An arginine on a helix, with more arginines in the loop before it, is the most distinctive residue of this site. The target is an HPr-rel-A system PqqD family protein from Gammaproteobacteria, possibly a single domain of it, and the binder is a 118-residue nanobody. All structures and outcomes here are computed, with each effect judged by comparing predicted interfaces rather than by experiment.

Target sequence: MDDSERLPRRAVLARLAISESGFVFDPTTGHSFIVNETGLVVLRRLQAGSPMRDLIVTLQDDYDAAPAELERDVLEFVGSLRKLVDAQ

Starting nanobody: QVKLEESGGGLVQAGGSLRLSCAASGSTFSKYSMGWFRQAPGKEREFVADIDPTGDGTYYADSVKGRFTIYRDNYKNTVYLQMNSLKPEDTAVYYCNALNEEDWDNYWGQGTQVTVSS

Folding the sequences together gives this model.
Amino acid sequence: MDDSERLPRRAVLARLAISESGFVFDPTTGHSFIVNETGLVVLRRLQAGSPMRDLIVTLQDDYDAAPAELERDVLEFVGSLRKLVDAQ
Amino acid sequence: QVKLEESGGGLVQAGGSLRLSCAASGSTFSKYSMGWFRQAPGKEREFVADIDPTGDGTYYADSVKGRFTIYRDNYKNTVYLQMNSLKPEDTAVYYCNALNEEDWDNYWGQGTQVTVSS
Repeated sequence: MDDSERLPRRAVLARLAISESGFVFDPTTGHSFIVNETGLVVLRRLQAGSPMRDLIVTLQDDYDAAPAELERDVLEFVGSLRKLVDAQ
Repeated sequence: QVKLEESGGGLVQAGGSLRLSCAASGSTFSKYSMGWFRQAPGKEREFVADIDPTGDGTYYADSVKGRFTIYRDNYKNTVYLQMNSLKPEDTAVYYCNALNEEDWDNYWGQGTQVTVSS
């Protein structure tokens, strides 16, 4: 399994400043980025320590997609997030 | 499945110290990253501290760095949170968490109350 698909460290998730509009700032790297409404839900749940199974249930309330498809989409989001929070 | 039991919470005056313990049973403890989260009334649950399966890597929220120390004893299947220089804003229910990073499977304890009086 690709290490880029692993959950970011909980401390890294916790440091992110997130606005209601989806603006996200990482004070460690100085990077900022925008997430859509789905990304905001995912990110807030990850900050609170939600397991994958609870996150998928939450997403199923709003999206007409199979659990495996939602899981794949979450893993892709997490992979993108890791690239943005990596301090290099 | 992993079962987690927290202990060591209580009432303490500001500037005081407490040590929380979280005993794990039911699975191989050494494969999990262990962590502590806390939730104050009316607030969302927030990350406090995390420790790698081997104990080599420790990570803290900025609000507790320098005051809290996480450590683990894999022989006793227990993770600890030493909390020093406690402040009223540390008042919360503290939850232990075990995370398998490979599949994001994780387990929560019932929580232990920490109350810091001014």

Numbering is sequential along each chain, with no antibody scheme applied. That helical arginine is the target's Arg10, against which the binder's framework residues Phe37 and Phe47 pack. Substitutions are always in the binder, and each trial is made from and compared with the reference, the best design so far.

## Trial 1: Positions 33, 100 and 106

What do Ser33→Ala, Asn100→Asp and Asn106→Gln do to the starting design? In CDR3, Asn106 hydrogen-bonds to the backbone of target Gly49 and packs on Pro51. The other two make no lasting contact.

Result: The variant underperforms in silico. Its placement on the target is uncertain, so contacts cannot explain the loss.

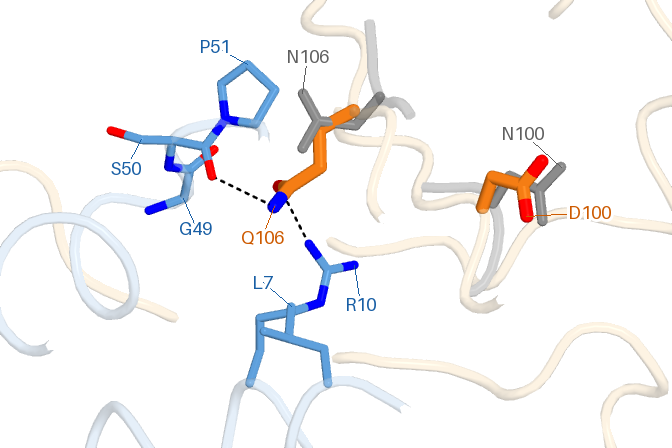
Asn106→Gln and Asn100→Asp near target Arg10, Gly49 and Pro51, with old side chains gray, new ones orange and target residues blue. Each close-up shows one of several predicted models, with close polar atoms joined by dashes; the text goes by what most predictions agree on, which may be fewer bonds.

## Trial 2: Positions 57, 59 and 99

How do Gly57→Asn, Tyr59→Trp and Leu99→Asp fare? Gly57 has no steady partner, Tyr59 packs on and hydrogen-bonds to target Arg9, and Leu99 lies against Arg10.

Result: This design outperforms in silico and becomes the reference, carrying all three substitutions forward. Trp59 covers target Arg9 and Ala11, and Asp99 adds a salt bridge to its packing on Arg10. Asn57 stays free, while the binder's Asp52 loses its salt bridge to Arg9. A broader ring and a complementary charge may both help.

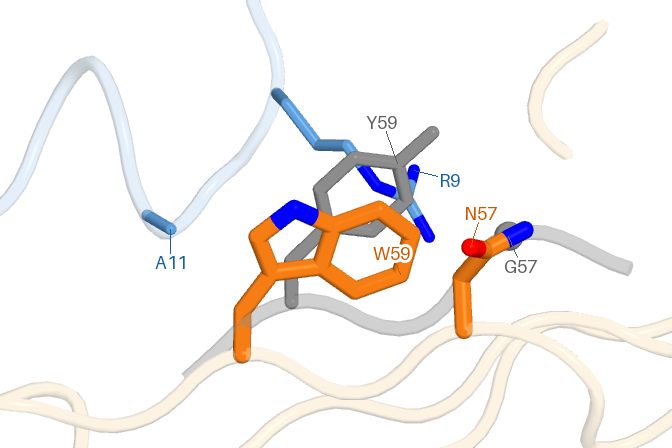
Tyr59→Trp and Gly57→Asn with target Arg9 and Ala11.

## Trial 3: Positions 59, 99 and 102

What follows from Trp59→Tyr, Asp99→Leu and Glu102→Pro? Trp59 rests on target Arg9 and Ala11, Asp99 pairs with Arg10, and Glu102 holds no regular contact.

Result: In silico, the combination underperforms. Tyr59 and Leu99 keep the packing, and Pro102 grazes target Arg6. However, the salt bridge to Arg10 disappears, as does the one from binder Asp105 to target Arg53, which plausibly contributes to the decline.

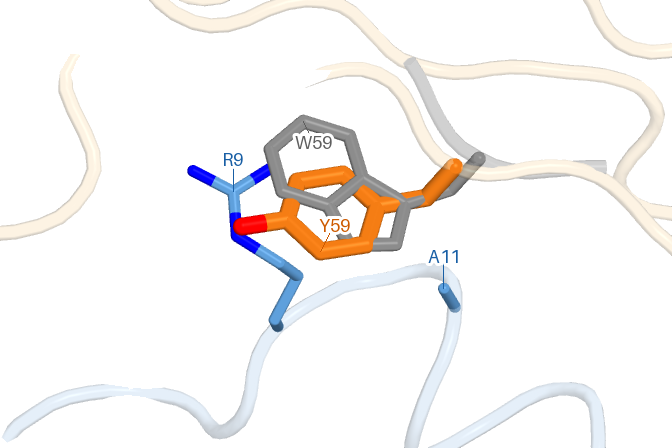
Trp59→Tyr beside target Arg9 and Ala11.

## Trial 4: Positions 33, 97 and 99

What happens with Ser33→Ala, Asn97→Arg and Asp99→Thr? Ser33 brushes target Arg9, while Asn97 hydrogen-bonds to Arg10 and Asp99 forms a salt bridge with it.

Result: The variant underperforms by a wide margin in silico, and no reliable binding mode emerges. Removing an acid and adding a base beside target Arg10 could be electrostatically unfavorable.

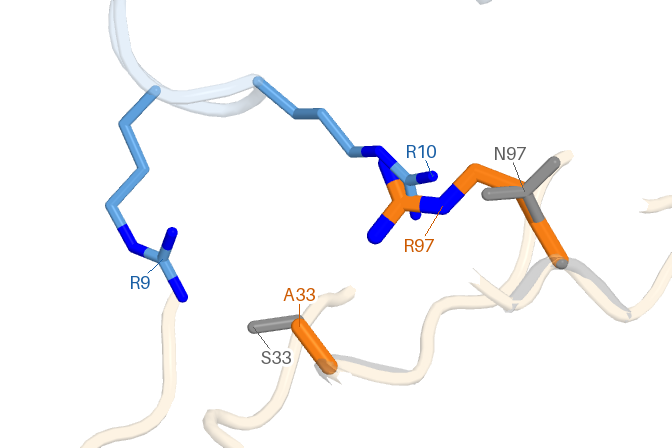
Asn97→Arg and Ser33→Ala, overlaid on the reference pose, with target Arg9 and Arg10.

## Trial 5: Positions 59, 99 and 103

What is the effect of Trp59→Tyr, Asp99→Asn and Asp103→Thr? Trp59 covers target Arg9 and Ala11, Asp99 pairs with Arg10, and Asp103 has no consistent partner.

Result: These substitutions underperform heavily in silico and leave the pose unresolved. Asparagine has nearly the shape of aspartate without its charge, so the missing charge at 99 is one possible cause.

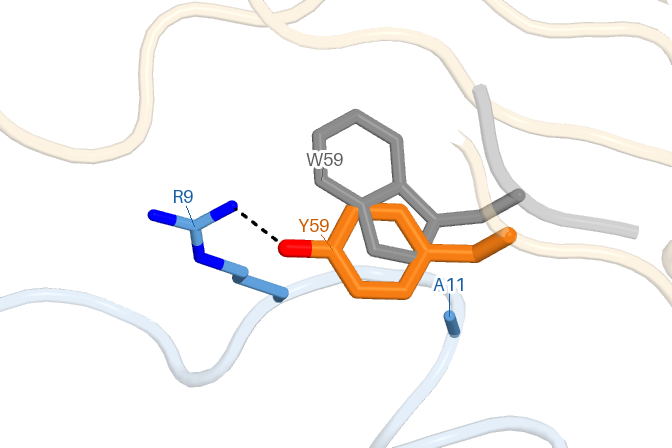
Trp59→Tyr with target Arg9 and Ala11.

## Trial 6: Position 59

What does Trp59→Tyr do alone? The tryptophan, in CDR2, packs on both Arg9 and Ala11 of the target.

Result: Tyrosine underperforms in silico, here touching only Ala11. This single substitution shows that tryptophan is preferred, probably because its larger ring offers more surface to the flat guanidinium group and aliphatic stem of Arg9.

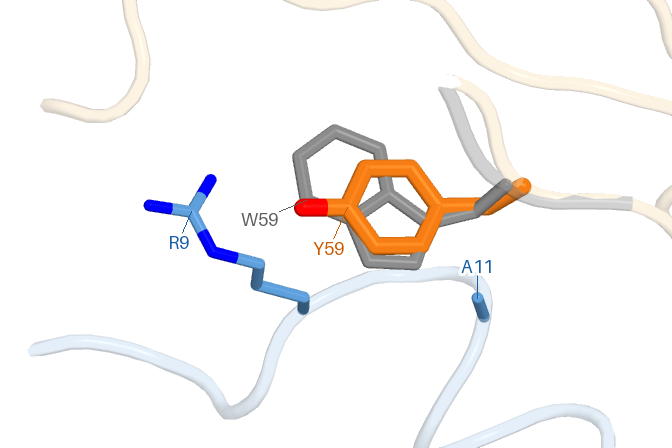
Trp59→Tyr next to target Arg9 and Ala11.

## Trial 7: Positions 97, 102 and 103

How does CDR3 respond to Asn97→Gln, Glu102→Asp and Asp103→Gly? Asn97 hydrogen-bonds to target Arg10, and neither acid engages the target steadily.

Result: The trio outperforms in silico and is kept as the new reference. Gln97 reaches the backbone of target Gly49, Asp102 packs on Met1 and pairs backbone to backbone with Leu7, and the Gly103 backbone hydrogen-bonds to Arg10. Asp99 stops packing on Arg10 but keeps the salt bridge. Glycine's flexibility may let the loop settle closer, though the credit cannot be divided.

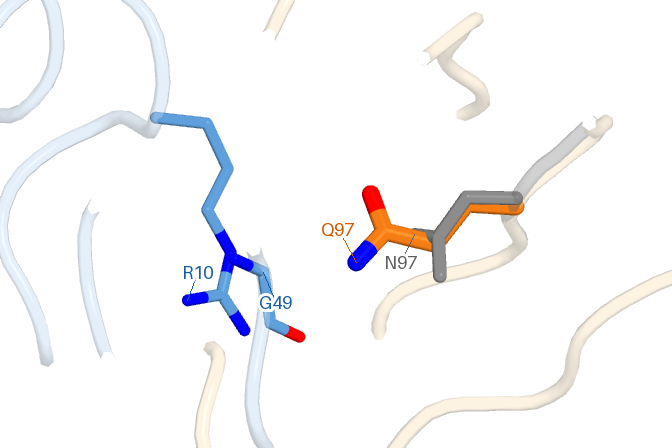
Asn97→Gln with target Arg10 and Gly49.

## Trial 8: Positions 51, 99 and 102

What comes of Ile51→Thr, Asp99→Ser and Asp102→Val? Ile51 skims target Arg9, Asp99 pairs with Arg10, and Asp102 contacts Met1 and the Leu7 backbone.

Result: This set underperforms in silico. Val102 keeps the backbone bond and packs on target Glu5 and Arg6, but Thr51 makes no stable contact and Ser99 hardly reaches Arg10. The link from Asp105 to target Arg53 also goes, so the new packing apparently cannot offset the lost salt bridges.

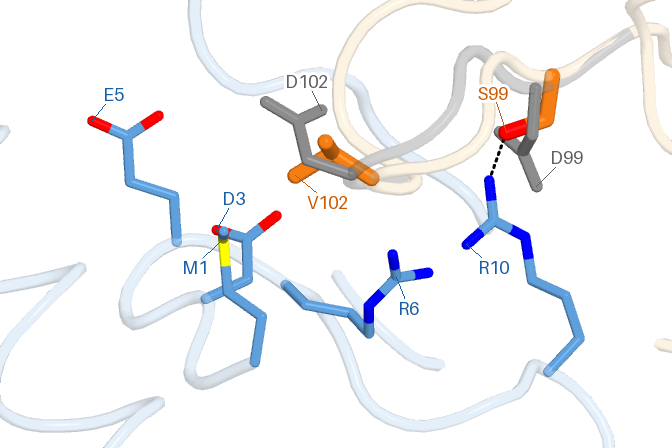
Asp102→Val and Asp99→Ser with target Glu5, Arg6 and Arg10.

## Trial 9: Positions 99, 101 and 103

How do Asp99→Thr, Glu101→Arg and Gly103→Ala compare with the reference? Asp99 pairs with target Arg10, while the backbones of Glu101 and Gly103 hydrogen-bond to Arg6 and Arg10 respectively.

Result: They underperform severely in silico. Arg101 makes packing contacts and bonds to the target's Leu7 backbone, but brings positive charge close to Arg6, Arg9 and Arg82. Thr99 offers Arg10 only a hydrogen bond, Ala103 loses contact, and binder Asp50 gives up its salt bridge to Arg9. Repulsion probably contributes, despite a new salt bridge from Asp102 to Arg6.

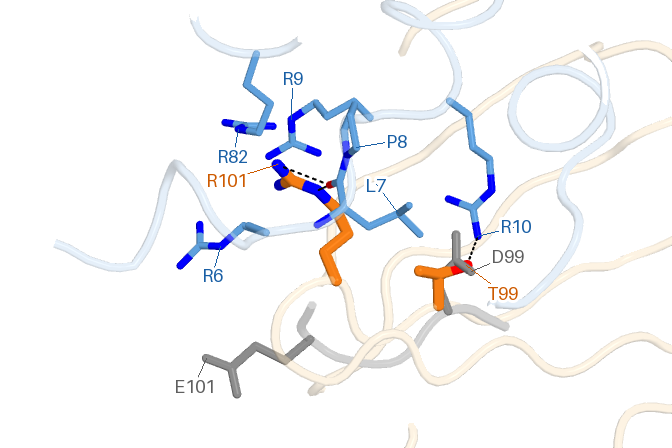
Glu101→Arg and Asp99→Thr among target Arg6, Arg9, Arg10 and Arg82.

## Trial 10: Position 106

What does Asn106→Arg change? Asn106 packs on target Pro51, hydrogen-bonds to the Gly49 backbone and uses its own backbone to bond with Arg53.

Result: The variant performs about level in silico, and the reference stands. Arg106 packs on target Arg10 and Pro51 and bonds to the backbones of Gly49 and Ser50, while Glu101 gains a salt bridge to Arg9. These gains may be cancelled by the like charge now near Arg10.

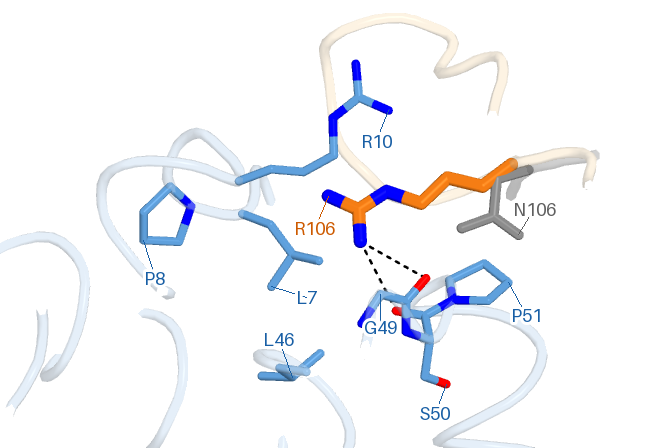
Asn106→Arg with target Arg10, Gly49, Ser50 and Pro51.

## Trial 11: Positions 33, 99 and 102

Where do Ser33→Ala, Asp99→Leu and Asp102→Glu lead? Ser33 now hydrogen-bonds to target Arg9, Asp99 pairs with Arg10, and Asp102 meets Met1 and Leu7.

Result: In silico the design underperforms badly, with no dependable pose. Removing polar partners from both target arginines is a plausible cause, but no single substitution can be blamed.

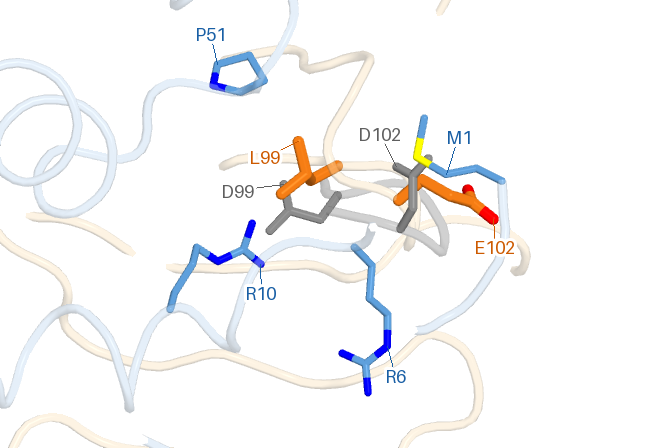
Asp102→Glu and Asp99→Leu with target Met1, Arg6 and Arg10.

## Trial 12: Position 106

What does Asn106→Ala change? The asparagine lies on target Pro51 and makes hydrogen bonds with Gly49 and Arg53.

Result: Alanine outperforms in silico and is carried into the reference. It keeps only the packing on Pro51, so the lost contacts do not explain the gain. A small side chain may leave CDR3 room to shift: in this design, Gly103 and Trp104 pair with the backbones of target Met52 and Arg53.

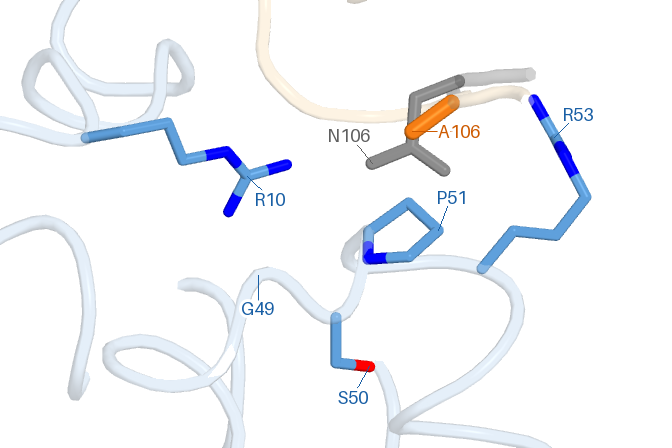
Asn106→Ala with target Gly49, Pro51 and Arg53.

## Trial 13: Position 97

What is the effect of Gln97→Tyr? The glutamine hydrogen-bonds to the backbone of target Gly49.

Result: Tyrosine underperforms by a large margin in silico. It packs on target Arg10 instead, and Gly103 and Trp104 lose their backbone bonds to Met52 and Arg53, bonding to Arg10 and Glu5 in their place. The bulky ring seems to displace the loop from its favored position.

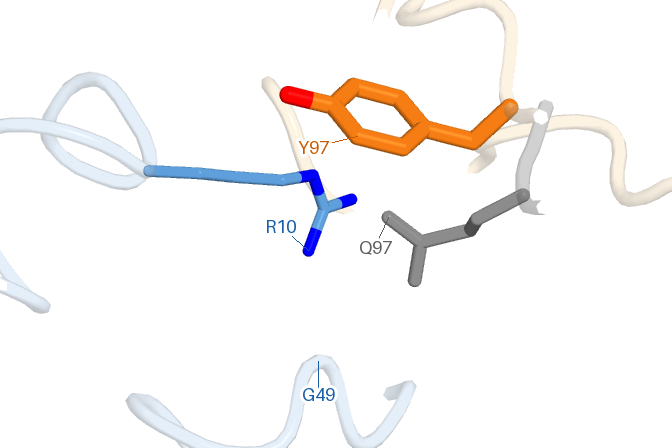
Gln97→Tyr with target Arg10 and Gly49.

## Trial 14: Positions 52, 97 and 103

How do Asp52→Lys, Gln97→Arg and Gly103→Leu fare? The binder's Asp52 lightly touches target Arg9, while Gln97 and Gly103 bond to the backbones of target Gly49 and Met52.

Result: The variant strongly underperforms in silico and cannot be placed with confidence. Added positive charge facing the arginines and added bulk in the loop are both possible reasons.

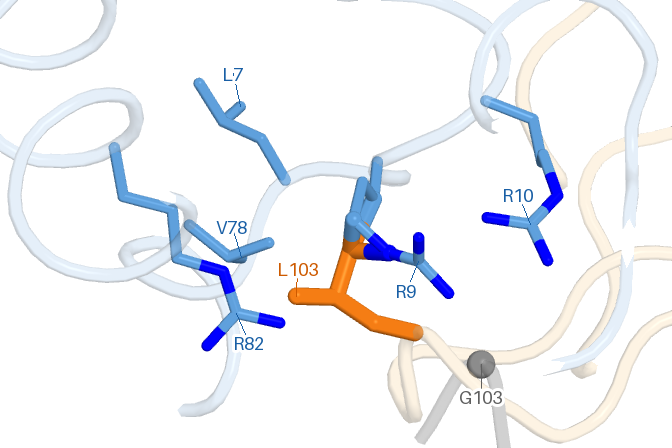
Gly103→Leu with target Leu7, Arg10, Val78 and Arg82.

## Trial 15: Positions 54, 59 and 102

What follows from Thr54→Ser, Trp59→Tyr and Asp102→Pro? Thr54 has no steady partner, Trp59 covers target Arg9 and Ala11, and Asp102 pairs with the Leu7 backbone.

Result: Together they underperform in silico. Ser54 stays free, Tyr59 touches the same residues, and Pro102 keeps the backbone bond while packing on target Met1. The contacts explain little, although tyrosine at 59 is already unfavorable on its own in trial 6.

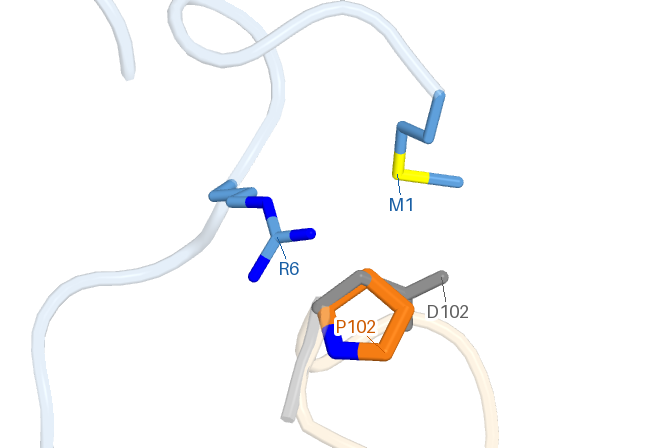
Asp102→Pro with target Met1 and Arg6.

## Trial 16: Positions 59, 103 and 104

What happens with Trp59→Tyr, Gly103→Met and Trp104→Leu? Trp59 rests on target Arg9 and Ala11, and Gly103 bonds to the Met52 backbone. Trp104 packs on target Met52, Arg53, Ile56, Glu71 and Leu75.

Result: This combination underperforms sharply in silico. Tyr59 keeps its partners, but Met103 only brushes target Leu7 and Met52, and Leu104 retains just a backbone bond to Arg53. Backbone bonds to Arg6 and Leu7 also vanish. Leucine is probably too small to cover the patch that tryptophan occupies.

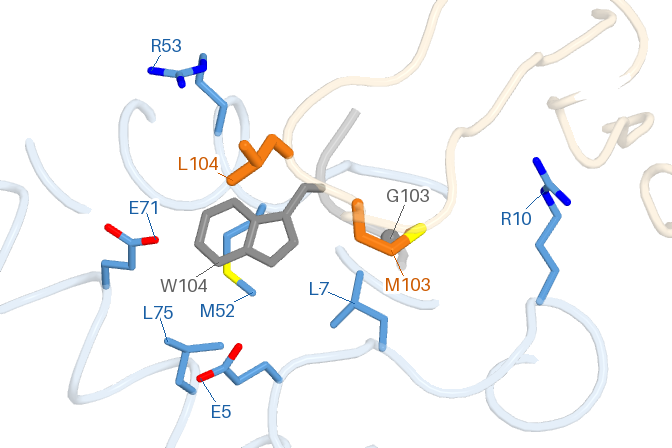
Trp104→Leu and Gly103→Met with target Met52, Arg53, Glu71 and Leu75.

## Trial 17: Positions 50, 99 and 102

What do Asp50→Gly, Asp99→Glu and Asp102→Phe do? Asp50 and Asp99 form salt bridges with target Arg9 and Arg10 respectively, and Asp102 bonds to the Leu7 backbone.

Result: The design underperforms greatly in silico, without a trustworthy pose. Keeping an acid at 99 is not enough here, perhaps because glutamate's reach differs or because the other two acids are gone.

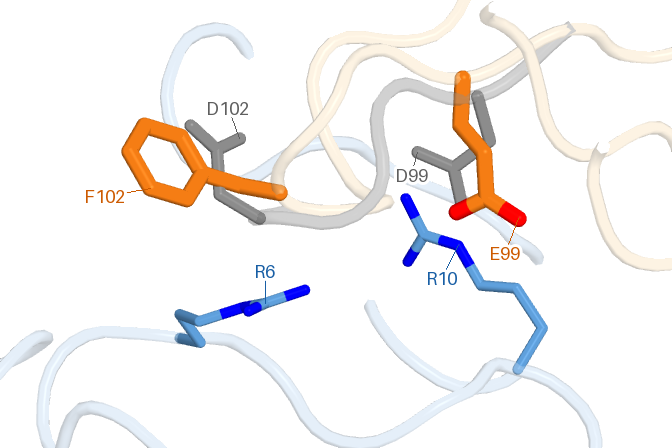
Asp102→Phe and Asp99→Glu, overlaid on the reference pose, with target Arg6 and Arg10.

## Trial 18: Positions 50, 99 and 103

What comes of Asp50→Leu, Asp99→Tyr and Gly103→Asp? The two aspartates pair with target Arg9 and Arg10, and Gly103 meets the Met52 backbone.

Result: In silico, the variant underperforms by a long way, and its docking is uncertain. Both arginines lose their acidic partners, for which an aspartate at 103 apparently cannot compensate.

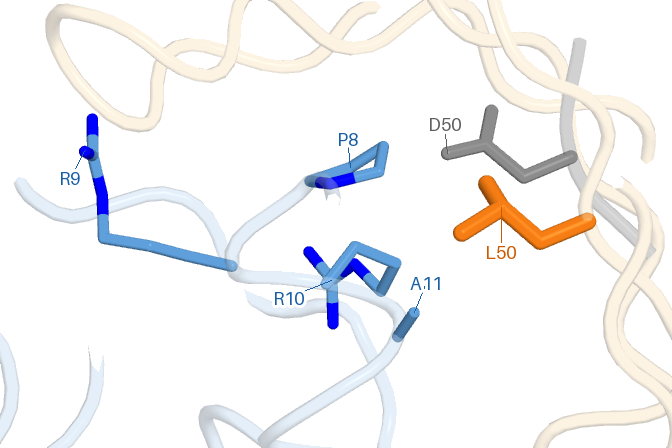
Asp50→Leu with target Pro8, Arg9, Arg10 and Ala11.

## Trial 19: Positions 33, 99 and 102

How does the design respond to Ser33→Gly, Asp99→Thr and Asp102→Asn? Ser33 hydrogen-bonds to target Arg9, Asp99 pairs with Arg10, and Asp102 bonds to the Leu7 backbone.

Result: It underperforms in silico. Gly33 only grazes target Arg10, Thr99 packs on and hydrogen-bonds to that arginine, and Asn102 keeps its backbone bond while touching Met1. Neutral contacts seem an incomplete replacement for the salt bridge.

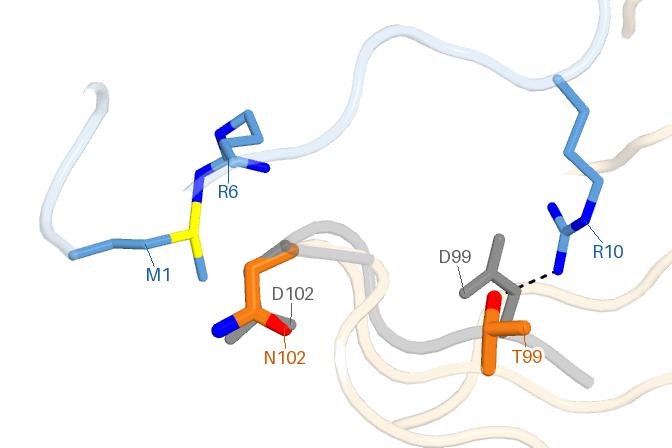
Asp102→Asn and Asp99→Thr with target Met1, Arg6 and Arg10.

## What the target wants

The best design comes from trial 12. It far outperforms the start in silico and has a confidently predicted interface. It carries Gly57→Asn, Tyr59→Trp, Asn97→Gln, Leu99→Asp, Glu102→Asp, Asp103→Gly and Asn106→Ala.

Final nanobody: QVKLEESGGGLVQAGGSLRLSCAASGSTFSKYSMGWFRQAPGKEREFVADIDPTGDNTWYADSVKGRFTIYRDNYKNTVYLQMNSLKPEDTAVYYCQADNEDGWDAYWGQGTQVTVSS

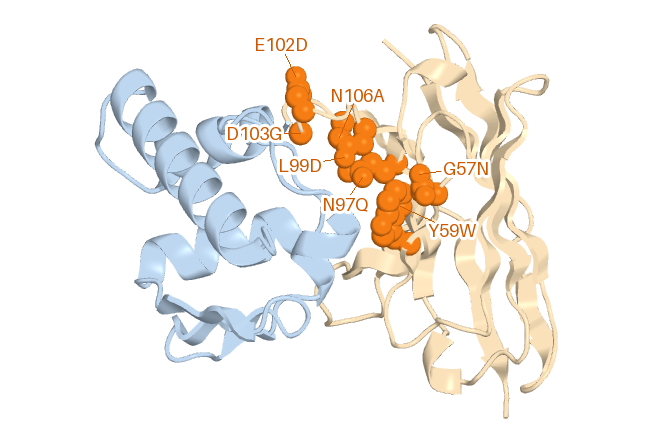
The whole final complex, with the target pale blue, the binder pale orange and side chains that differ from the start as orange spheres.

The predictions favor acidic and polar partners for the target's arginines: Asp50 and Ser33 for Arg9, Asp99 for Arg10, and Asp105 for Arg53. Every variant that replaces Asp99 underperforms, though none changes it alone.

They also favor broad aromatic surfaces, with Trp59 over target Arg9 and Ala11, and Trp104 on the patch around target Met52, Ile56 and Leu75. The binder's framework, never varied, adds Phe37, Phe47, Arg45 and Trp108 around target Arg10, Ala48 and Gly49.

In CDR3, the models prefer a slim, neutral Gln97, a flexible Gly103 and a small Ala106, in a loop whose backbone bonds to target Arg6, Leu7, Met52 and Arg53. The evidence is most direct for positions 59, 97 and 106, which have single-substitution trials. The predictions argue against bulk at 97 or 103, smaller side chains at 59 or 104, and trading acids for bases near the target's arginines.